# Nanobody design against a RelE/ParE family toxin

The target is a type II toxin-antitoxin system RelE/ParE family toxin from unclassified Chloroflexota.

Target sequence: MYEINLSKKVEKELKNLRRSQPKHASQVKEKIDSLAYNPRSQDSKKVITRPEYLRVDSGEYRIFYKVFDNRKEIEIYRVDPRKDAFRW

Starting nanobody, numbered sequentially along the chain: QVQLQESGGGSVQPGGSLTLSCAASGYTLSDGSAGWFRQAPGKENEGVAAIFFGSGSATYADSVKGRFTISRDNAKDTVYLRMNSLKPEDTAIYYCASWTFDLEELKRIKYWGQGTQVTVSS

Folding the sequences together gives this model.
């Protein structure tokens, strides 16, 4: 099972999301729990412009992350609305 | 403190069935996720099945799809793994786990059981 590390930007975004849109925050939380179980599920894809990163969708949000297999860690760098997720 | 207790392990012949149970004490499994991991001798620990409590969805390792079913009881304190069509390669110690990402503390909480042996041999 993988440990989850958040960037400071993602920490702020998740705190705001929990307050303003708790249903969406719960969906993102469940996807994070799913990544801890299996970081390379069938719905995860490489980011075309930065193939060292992976992405996965959680409802209307996209999660960008990197997997460190030797440490059993995931670093989450961004959680964006899907409409805004084309920017890196 | 949450404790997870596995039961239902044992020995069975190939093609047989077993159902594992994972009961939580001191806490309900109402939030987050639960699942089963296994470790065979000389192999790494691998995920077998997980159930995610928000959506009710489940996921399985490819090697067990169609043979194993994870479920949760109505009281939300017990998770089951029904294992059908067992094969010798399913022989392992099976561990129950429960985990959740706490959105208030922004950290992960996880619990492990002690493990139960499943042996599939003729």
């Amino acid at each position: 099972m993988y440990e989850i590390n958040l960037s400071k930007k993602v920490e702020k975004e998740l705190k705001n999301l929990r307050r303003s849109q708790p249903k969406h925050a719960s969906q993102v939380k469940e996807k994070i729990d799913s990544l801890a179980y299996n970081p390379r599920s069938q719905d995860s894809k490489k980011v075309i412009t930065r193939p060292e990163y992976l992405r996965v969708d959680s409802g209307e949000y996209r999660i960008f992350y990197k997997v460190f297999d030797n440490r059993k860690e995931i670093e989450i760098y961004r959680v964006d609305p899907r409409k805004d997720a084309f920017r890196w | 403190q949450v404790q997870l207790q596995e039961s239902g392990g044992g020995s069975v012949q190939p093609g047989g069935s077993l159902t594992l149970s994972c009961a939580a004490s001191g806490y309900t499994l109402s939030d987050g996720s639960a699942g089963w991991f296994r470790q065979a001798p000389g192999k790494e620990n691998e995920g077998v099945a997980a159930i995610f409590f928000g959506s009710g969805s489940a996921t399985y390792a490819d090697s067990v799809k169609g043979r194993f079913t994870i479920s949760r009881d109505n009281a939300k304190d017990t998770v089951y793994l029904r294992m059908n069509s067992l094969k010798p390669e399913d022989t392992a110690i099976y561990y129950c786990a429960s985990w959740t990402f706490d959105l208030e503390e922004l950290k992960r909480i996880k619990y492990w059981g002690q493990g139960t042996q499943v042996t599939v041999s003729s």

Structures and binding outcomes alike come from a computer model's assessment of the interface, not from measurement.

## CDR2, CDR3 and their neighbours

F52N+S55Y+R108Y gives far lower predicted affinity than the starting design. In CDR2, Phe52 lies against target Glu30, Asp33 and Ser34, whereas Asn52 only grazes Glu30. Tyr55 rests on Glu30 without serine's hydrogen bonds, and the backbone bond from binder Gly54 disappears too. In CDR3, Tyr108 meets target Ile4 and Ala36 but gives up arginine's salt bridge to Glu3. Any of these losses could contribute.

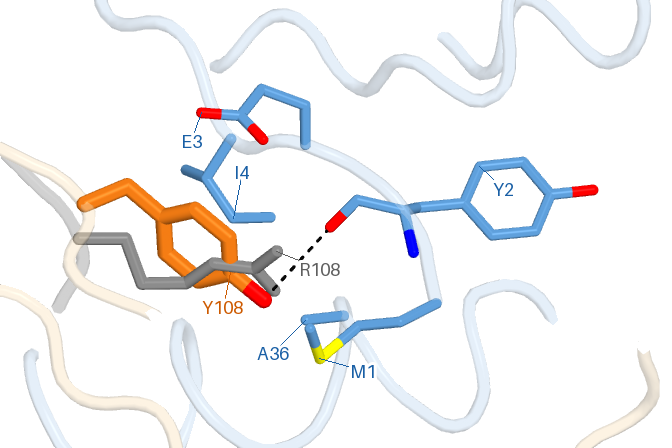
R108Y near target Met1, Glu3, Ile4 and Ala36, with the old side chain gray, the new one orange and target residues blue. These views use one predicted model apiece and draw its polar contacts as dashes; the text goes by what most predictions agree on, which may be fewer bonds.

With S33R+E104Y, predicted affinity is again far lower, and the model finds no reliable placement for the nanobody. Ser33 in CDR1 sits just within reach of target Asp33, while Glu104 in CDR3 leans on target Arg18. Arginine may be too long for the first site, and tyrosine removes a complementary charge from the second.

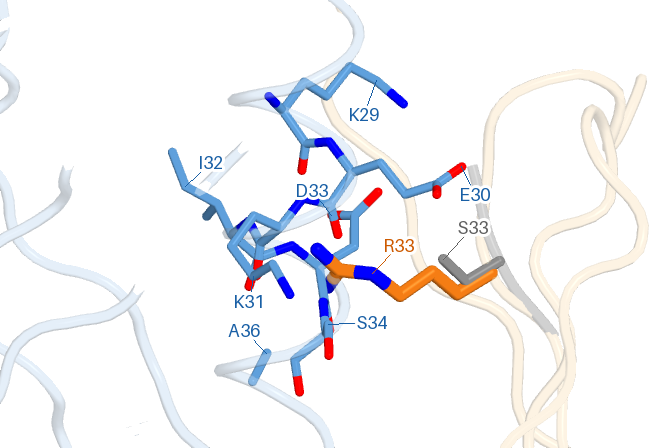
S33R, laid onto the earlier design's pose, with target Lys29, Glu30, Asp33 and Ser34.

T59L lowers predicted affinity. Threonine and leucine both contact target Tyr37 from this CDR2 position, but the surroundings change. Binder Lys110 gains contact with target Met1, while Phe52 leaves target Asp33 and Arg108 loses its salt bridge to Glu3. The larger side chain may nudge the binder out of register.

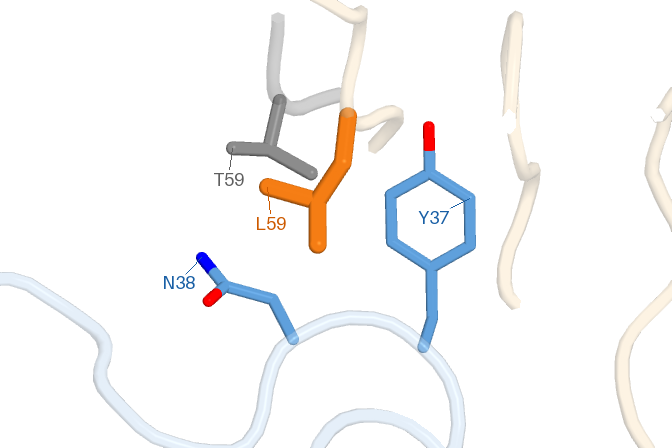
T59L beside target Tyr37 and Asn38.

For S55L+T59N, predicted affinity is far lower and the docking is uncertain. Leucine lacks the hydroxyl that Ser55 offers target Glu30, and asparagine puts a polar amide where Thr59 meets the ring of target Tyr37. Either could unsettle CDR2.

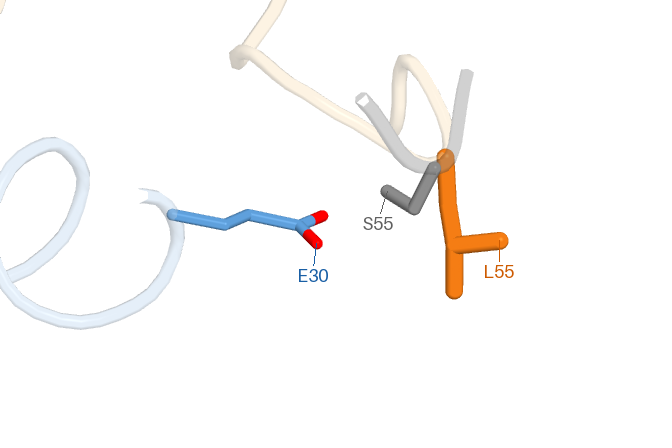
S55L next to target Glu30.

## Around the target's Glu30 and Asp33

G54A produces a large drop in predicted affinity. The backbone hydrogen bond from this CDR2 residue to target Glu30 survives, and framework Glu44 even gains a salt bridge to target Lys72, so the contacts do not explain the result. The loop may need a backbone shape that glycine adopts more easily.

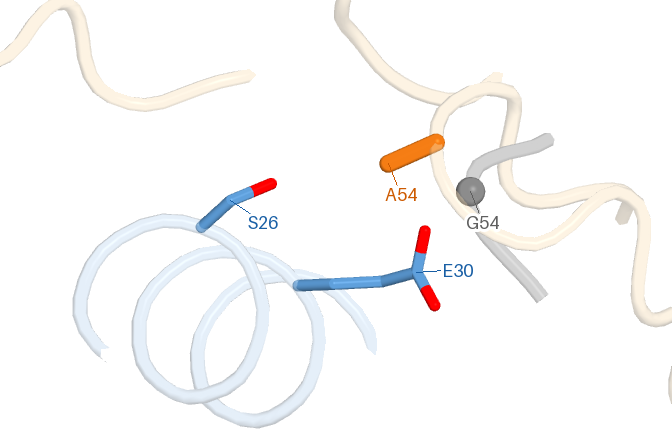
G54A with target Ser26 and Glu30.

Predicted affinity is lower with S33T. Like the serine it replaces, binder Thr33 makes only marginal contact with target Asp33. With no contact change to account for the decline, one possibility is that this CDR1 position has little room for a branched side chain.

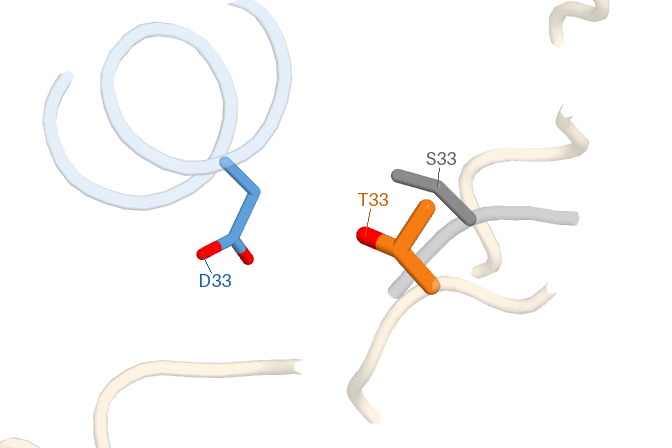
S33T opposite target Asp33.

T100Y also has lower predicted affinity. Thr100 in CDR3 hydrogen-bonds to target Lys29, while tyrosine simply lies against it. A short hydroxyl side chain seems better placed to meet the lysine than one carried at the end of a ring.

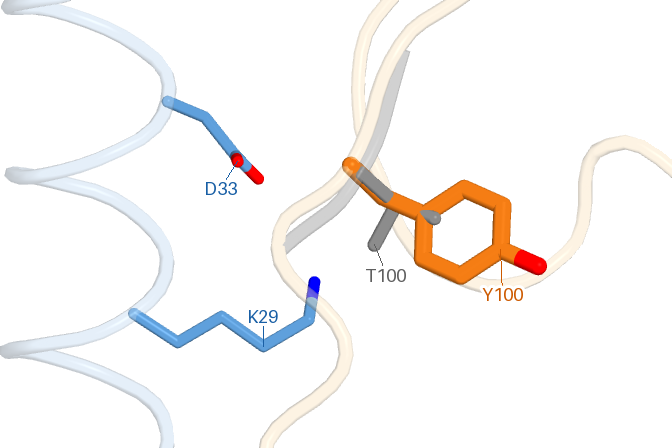
T100Y near target Lys29 and Asp33.

F101L+K110S leaves predicted affinity about the same, and the starting sequence remains the working design. Leu101 in CDR3 keeps phenylalanine's contact with target Ile32 and its backbone bond to target Asp33, but not its contact with Leu6. Ser110 gives up lysine's salt bridge to target Glu3, and binder Phe52 loses touch with target Asp33. The mutations could each be neutral, or their effects could cancel.

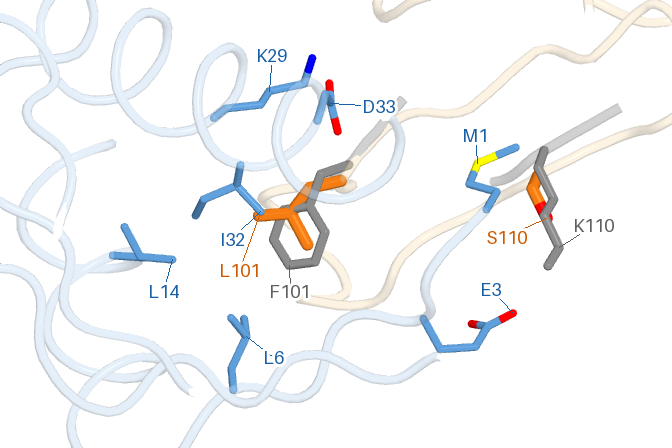
F101L+K110S among target Met1, Glu3, Leu6, Ile32 and Asp33.

## The target's Tyr37 and N-terminal strand

A50W makes predicted affinity far lower and leaves no dependable model of the complex. Ala50 in CDR2 sits against target Tyr37, which also hydrogen-bonds to the backbone of framework Val48 and Ala49. An indole in place of a methyl group probably crowds this close approach.

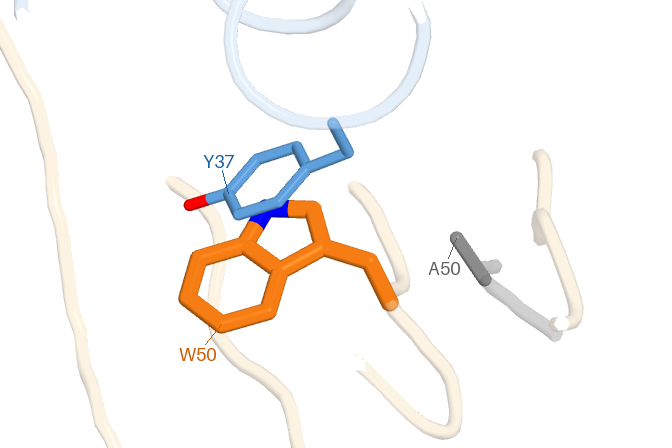
A50W beside target Tyr37.

Under W99E, predicted affinity is far lower as well, with the binder's position unresolved. Trp99 in CDR3 spans target Met1, Asp33 and Tyr37 and hydrogen-bonds to the Asp33 backbone. Glutamate removes that broad surface and would bring a negative charge close to the aspartate, both plausible penalties.

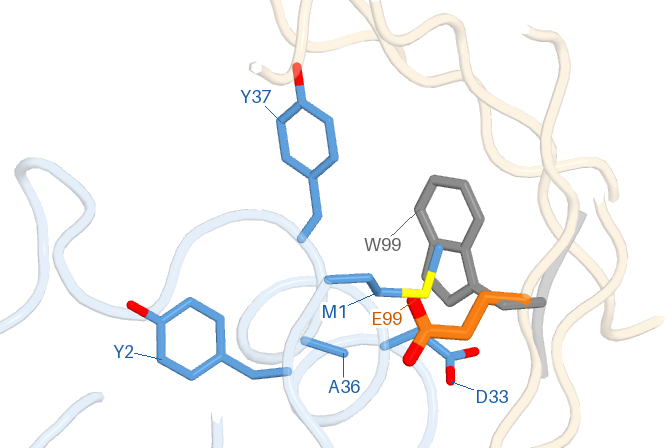
W99E, laid onto the earlier design's pose, with target Met1, Asp33, Ala36 and Tyr37.

F52Y+F53L+R108E yields far lower predicted affinity. The binder shifts, and Glu108 ends up near the like-charged target Asp33, having lost arginine's salt bridge to Glu3. Tyr52 retains only target Glu30, Leu53 loses phenylalanine's faint contact there, and binder Gly54 and Ser55 no longer hydrogen-bond to it. Charge repulsion is a reasonable suspect, though it is not tested alone.

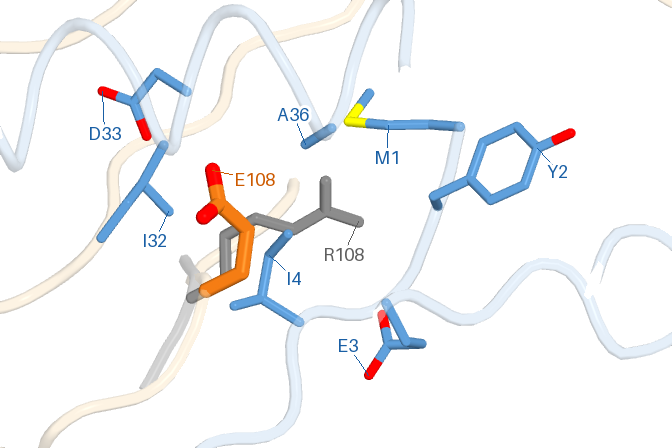
R108E with target Met1, Glu3, Ile4 and Asp33.

## CDR3 positions 101 and 108

F101L on its own gives higher predicted affinity and becomes the working design. Leucine keeps the same contacts with target Leu6 and Ile32 and the backbone bond to target Asp33. The contacts therefore offer no explanation, although a smaller, flexible side chain may fit this hydrophobic patch more comfortably. In hindsight, K110S probably offset this benefit when the two were paired.

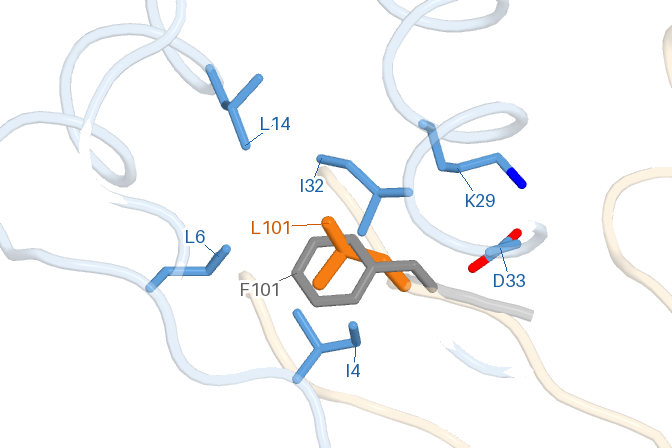
F101L among target Ile4, Leu6, Leu14, Ile32 and Asp33.

S33K+T59L+R108L has far lower predicted affinity than the new working design, and no convincing binding mode emerges. Lys33 is another long side chain facing target Asp33, and T59L was already unfavorable alone. Leu108 cannot reproduce arginine's salt bridge to target Glu3 or its hydrogen bond, now to the Ile4 backbone. The individual costs cannot be separated.

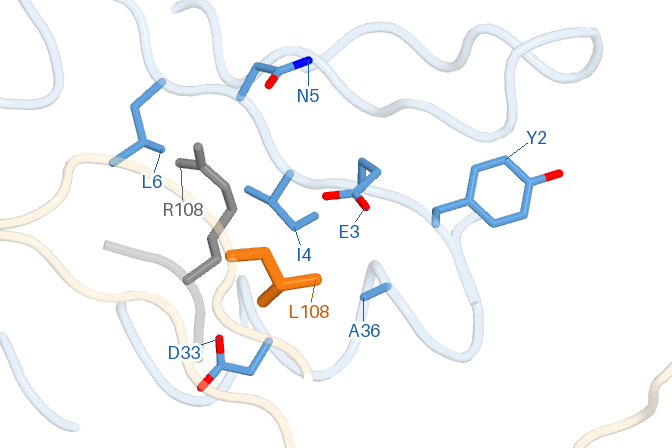
R108L near target Glu3, Ile4, Leu6 and Ala36.

With D31K+R108F+I109Y, predicted affinity is higher, and all three mutations are carried forward. Phe108 trades arginine's polar bonds for packing against target Glu3, Ile4 and Ala36, a surface that may suit a flat ring. In CDR1, Lys31 only brushes target Lys29, losing the backbone bond made by Asp31. Neither isoleucine nor tyrosine at 109 makes a lasting target contact.

Elsewhere, binder Ser33 gains a hydrogen bond to target Asp33, Phe52 reaches target Tyr37 and Phe53 reaches Lys29. Binder Gly54 and Thr100 lose their bonds to target Glu30 and Asp33, respectively. The gain belongs to the combination, but it shows that the salt bridge from position 108 can be spared.

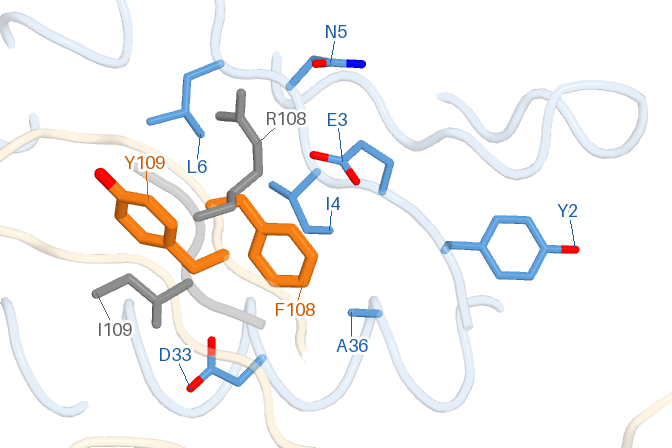
R108F and I109Y with target Glu3, Ile4, Leu6 and Ala36.

## The faces opposite the target's Asp33 and Glu3

A50W+W99H results in far lower predicted affinity. This time Trp50 is modelled against target Met1 and Tyr37, while His99 keeps Met1, hydrogen-bonds to target Asp33 and reaches Ala36 but loses Tyr37. Binder Ala97 and Phe108 gain contacts, whereas Ser33, Phe52 and Phe53 lose those they had just acquired. Shrinking residue 99 may make room for Trp50, but apparently without recreating the original fit.

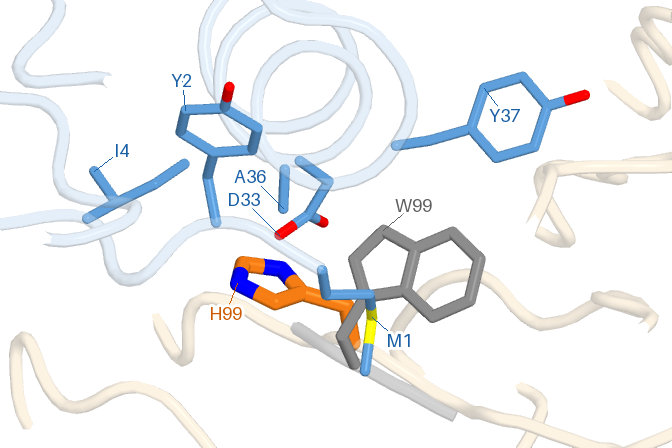
W99H with target Met1, Asp33, Ala36 and Tyr37.

Predicted affinity is higher for S33A+K110N, and both mutations join the working design. Binder Ala33 gives up serine's hydrogen bond to target Asp33. Asn110 stays against target Met1 and replaces lysine's salt bridge to Glu3 with a hydrogen bond. CDR2 also resettles: Phe52 moves from target Tyr37 back to Asp33, Phe53 leaves Lys29, and Gly54 regains its bond to Glu30. A small residue 33 may permit this arrangement, though neither mutation is isolated.

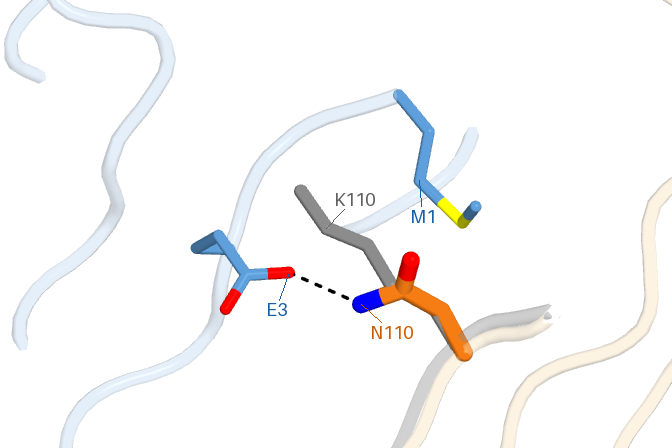
K110N beside target Met1 and Glu3.

F53A+F108I sends predicted affinity far lower. Ala53 loses a light touch on target Glu30, and neighbouring Gly54 loses its backbone bond. Ile108 keeps target Ile4 and reaches Leu6 but leaves Glu3 and Ala36. Binder Leu101 meanwhile loses Leu6, and Asn110 its bond to Glu3. Either ring may help to position its loop beyond making contacts of its own.

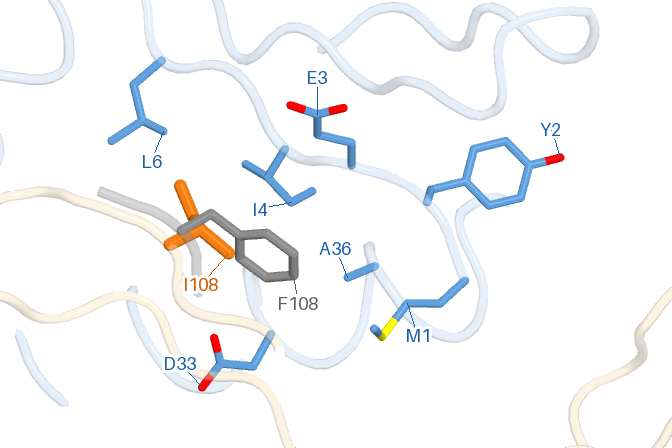
F108I among target Glu3, Ile4, Leu6 and Ala36.

F52Y+N110L is essentially unchanged in predicted affinity and is not adopted. Tyr52 covers target Glu30, Asp33 and Ser34 just as phenylalanine does. Leu110 keeps target Met1 without bonding to Glu3, and binder Ala49 loses its backbone bond to target Tyr37. Unless opposing effects cancel, both positions have some latitude, and Tyr52 is unlikely to explain the earlier F52Y+F53L+R108E result by itself.

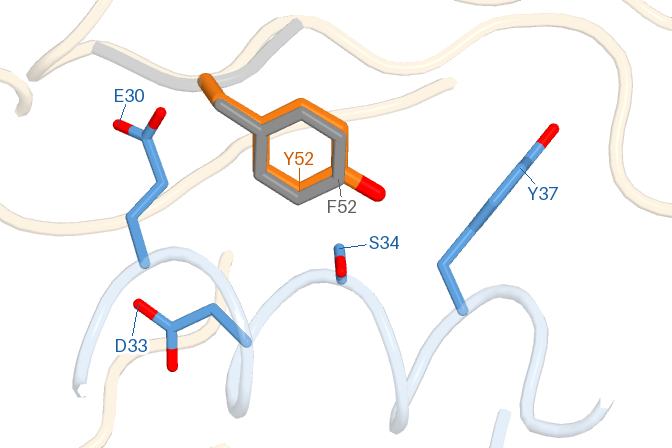
F52Y with target Glu30, Asp33, Ser34 and Tyr37.

With A50E+F52A+L101I, predicted affinity is lower. Glu50 adds target Ser34 to its contact with Tyr37, but Ala52 retains only Glu30, and binder Gly54 loses its bond there. Ile101 preserves leucine's contacts, including backbone bonds to target Lys29 and Asp33, and adds Ile4. The lost ring at 52 and the new acid near an already acidic helix are the likelier causes.

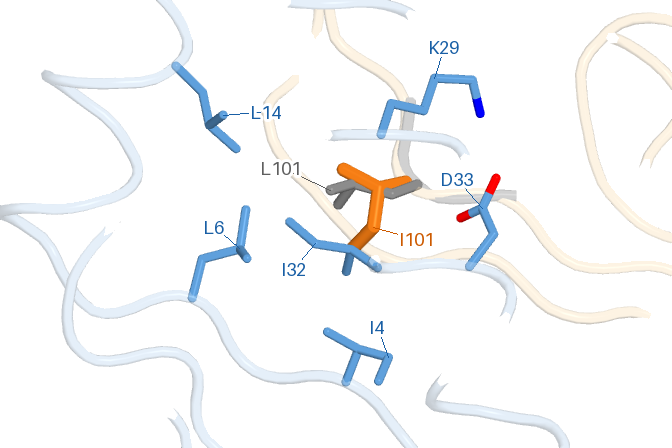
L101I among target Ile4, Leu6, Lys29, Ile32 and Asp33.

## What this target wants from a binder

The best design carries D31K+S33A+F101L+R108F+I109Y+K110N. Its predicted affinity is far higher than that of the starting nanobody, and its interface is modelled with confidence.

Final sequence: QVQLQESGGGSVQPGGSLTLSCAASGYTLSKGAAGWFRQAPGKENEGVAAIFFGSGSATYADSVKGRFTISRDNAKDTVYLRMNSLKPEDTAIYYCASWTLDLEELKFYNYWGQGTQVTVSS

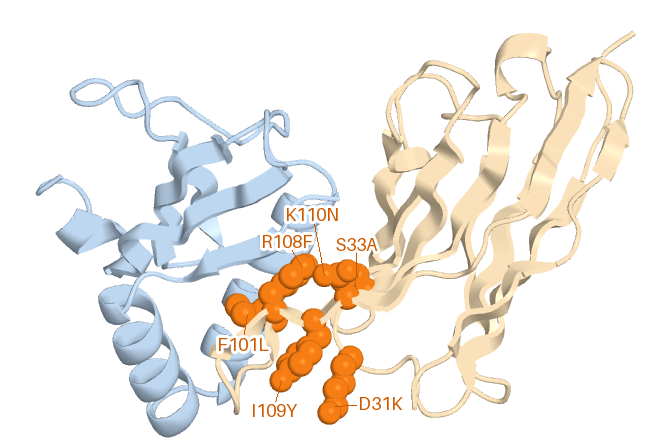
The whole final complex, with the target pale blue, the binder pale orange and side chains that differ from the start as orange spheres.

The predictions favor a close fit along the target helix from Lys29 to Tyr37. Binder Trp99 spans target Met1, Asp33 and Tyr37, while Ala50, Thr59 and framework residues 37, 48 and 49 surround that tyrosine. Toward target Glu30, they favor an aromatic residue at 52, glycine at 54 and a hydrogen-bonding serine at 55. Threonine at 100 suits target Lys29, and position 33 does best with alanine or serine.

In CDR3, leucine at 101 is preferred to phenylalanine against target Leu6 and Ile32, the only gain traced to a single mutation. Phe108 over target Glu3, Ile4 and Ala36 and Asn110 beside Met1 and Glu3 belong to favorable combinations, so a salt bridge to Glu3 appears optional. Binder Leu103 and Glu104 engage target Arg18, and Leu106 rests on Glu11, Leu14 and Lys15, though none of these is tested alone.

The predictions argue against added bulk at binder positions 33, 50, 54, 59 and 100, against replacing Trp99, and, less conclusively, against removing the rings at 52, 53 and 108 or placing acidic side chains near target Asp33.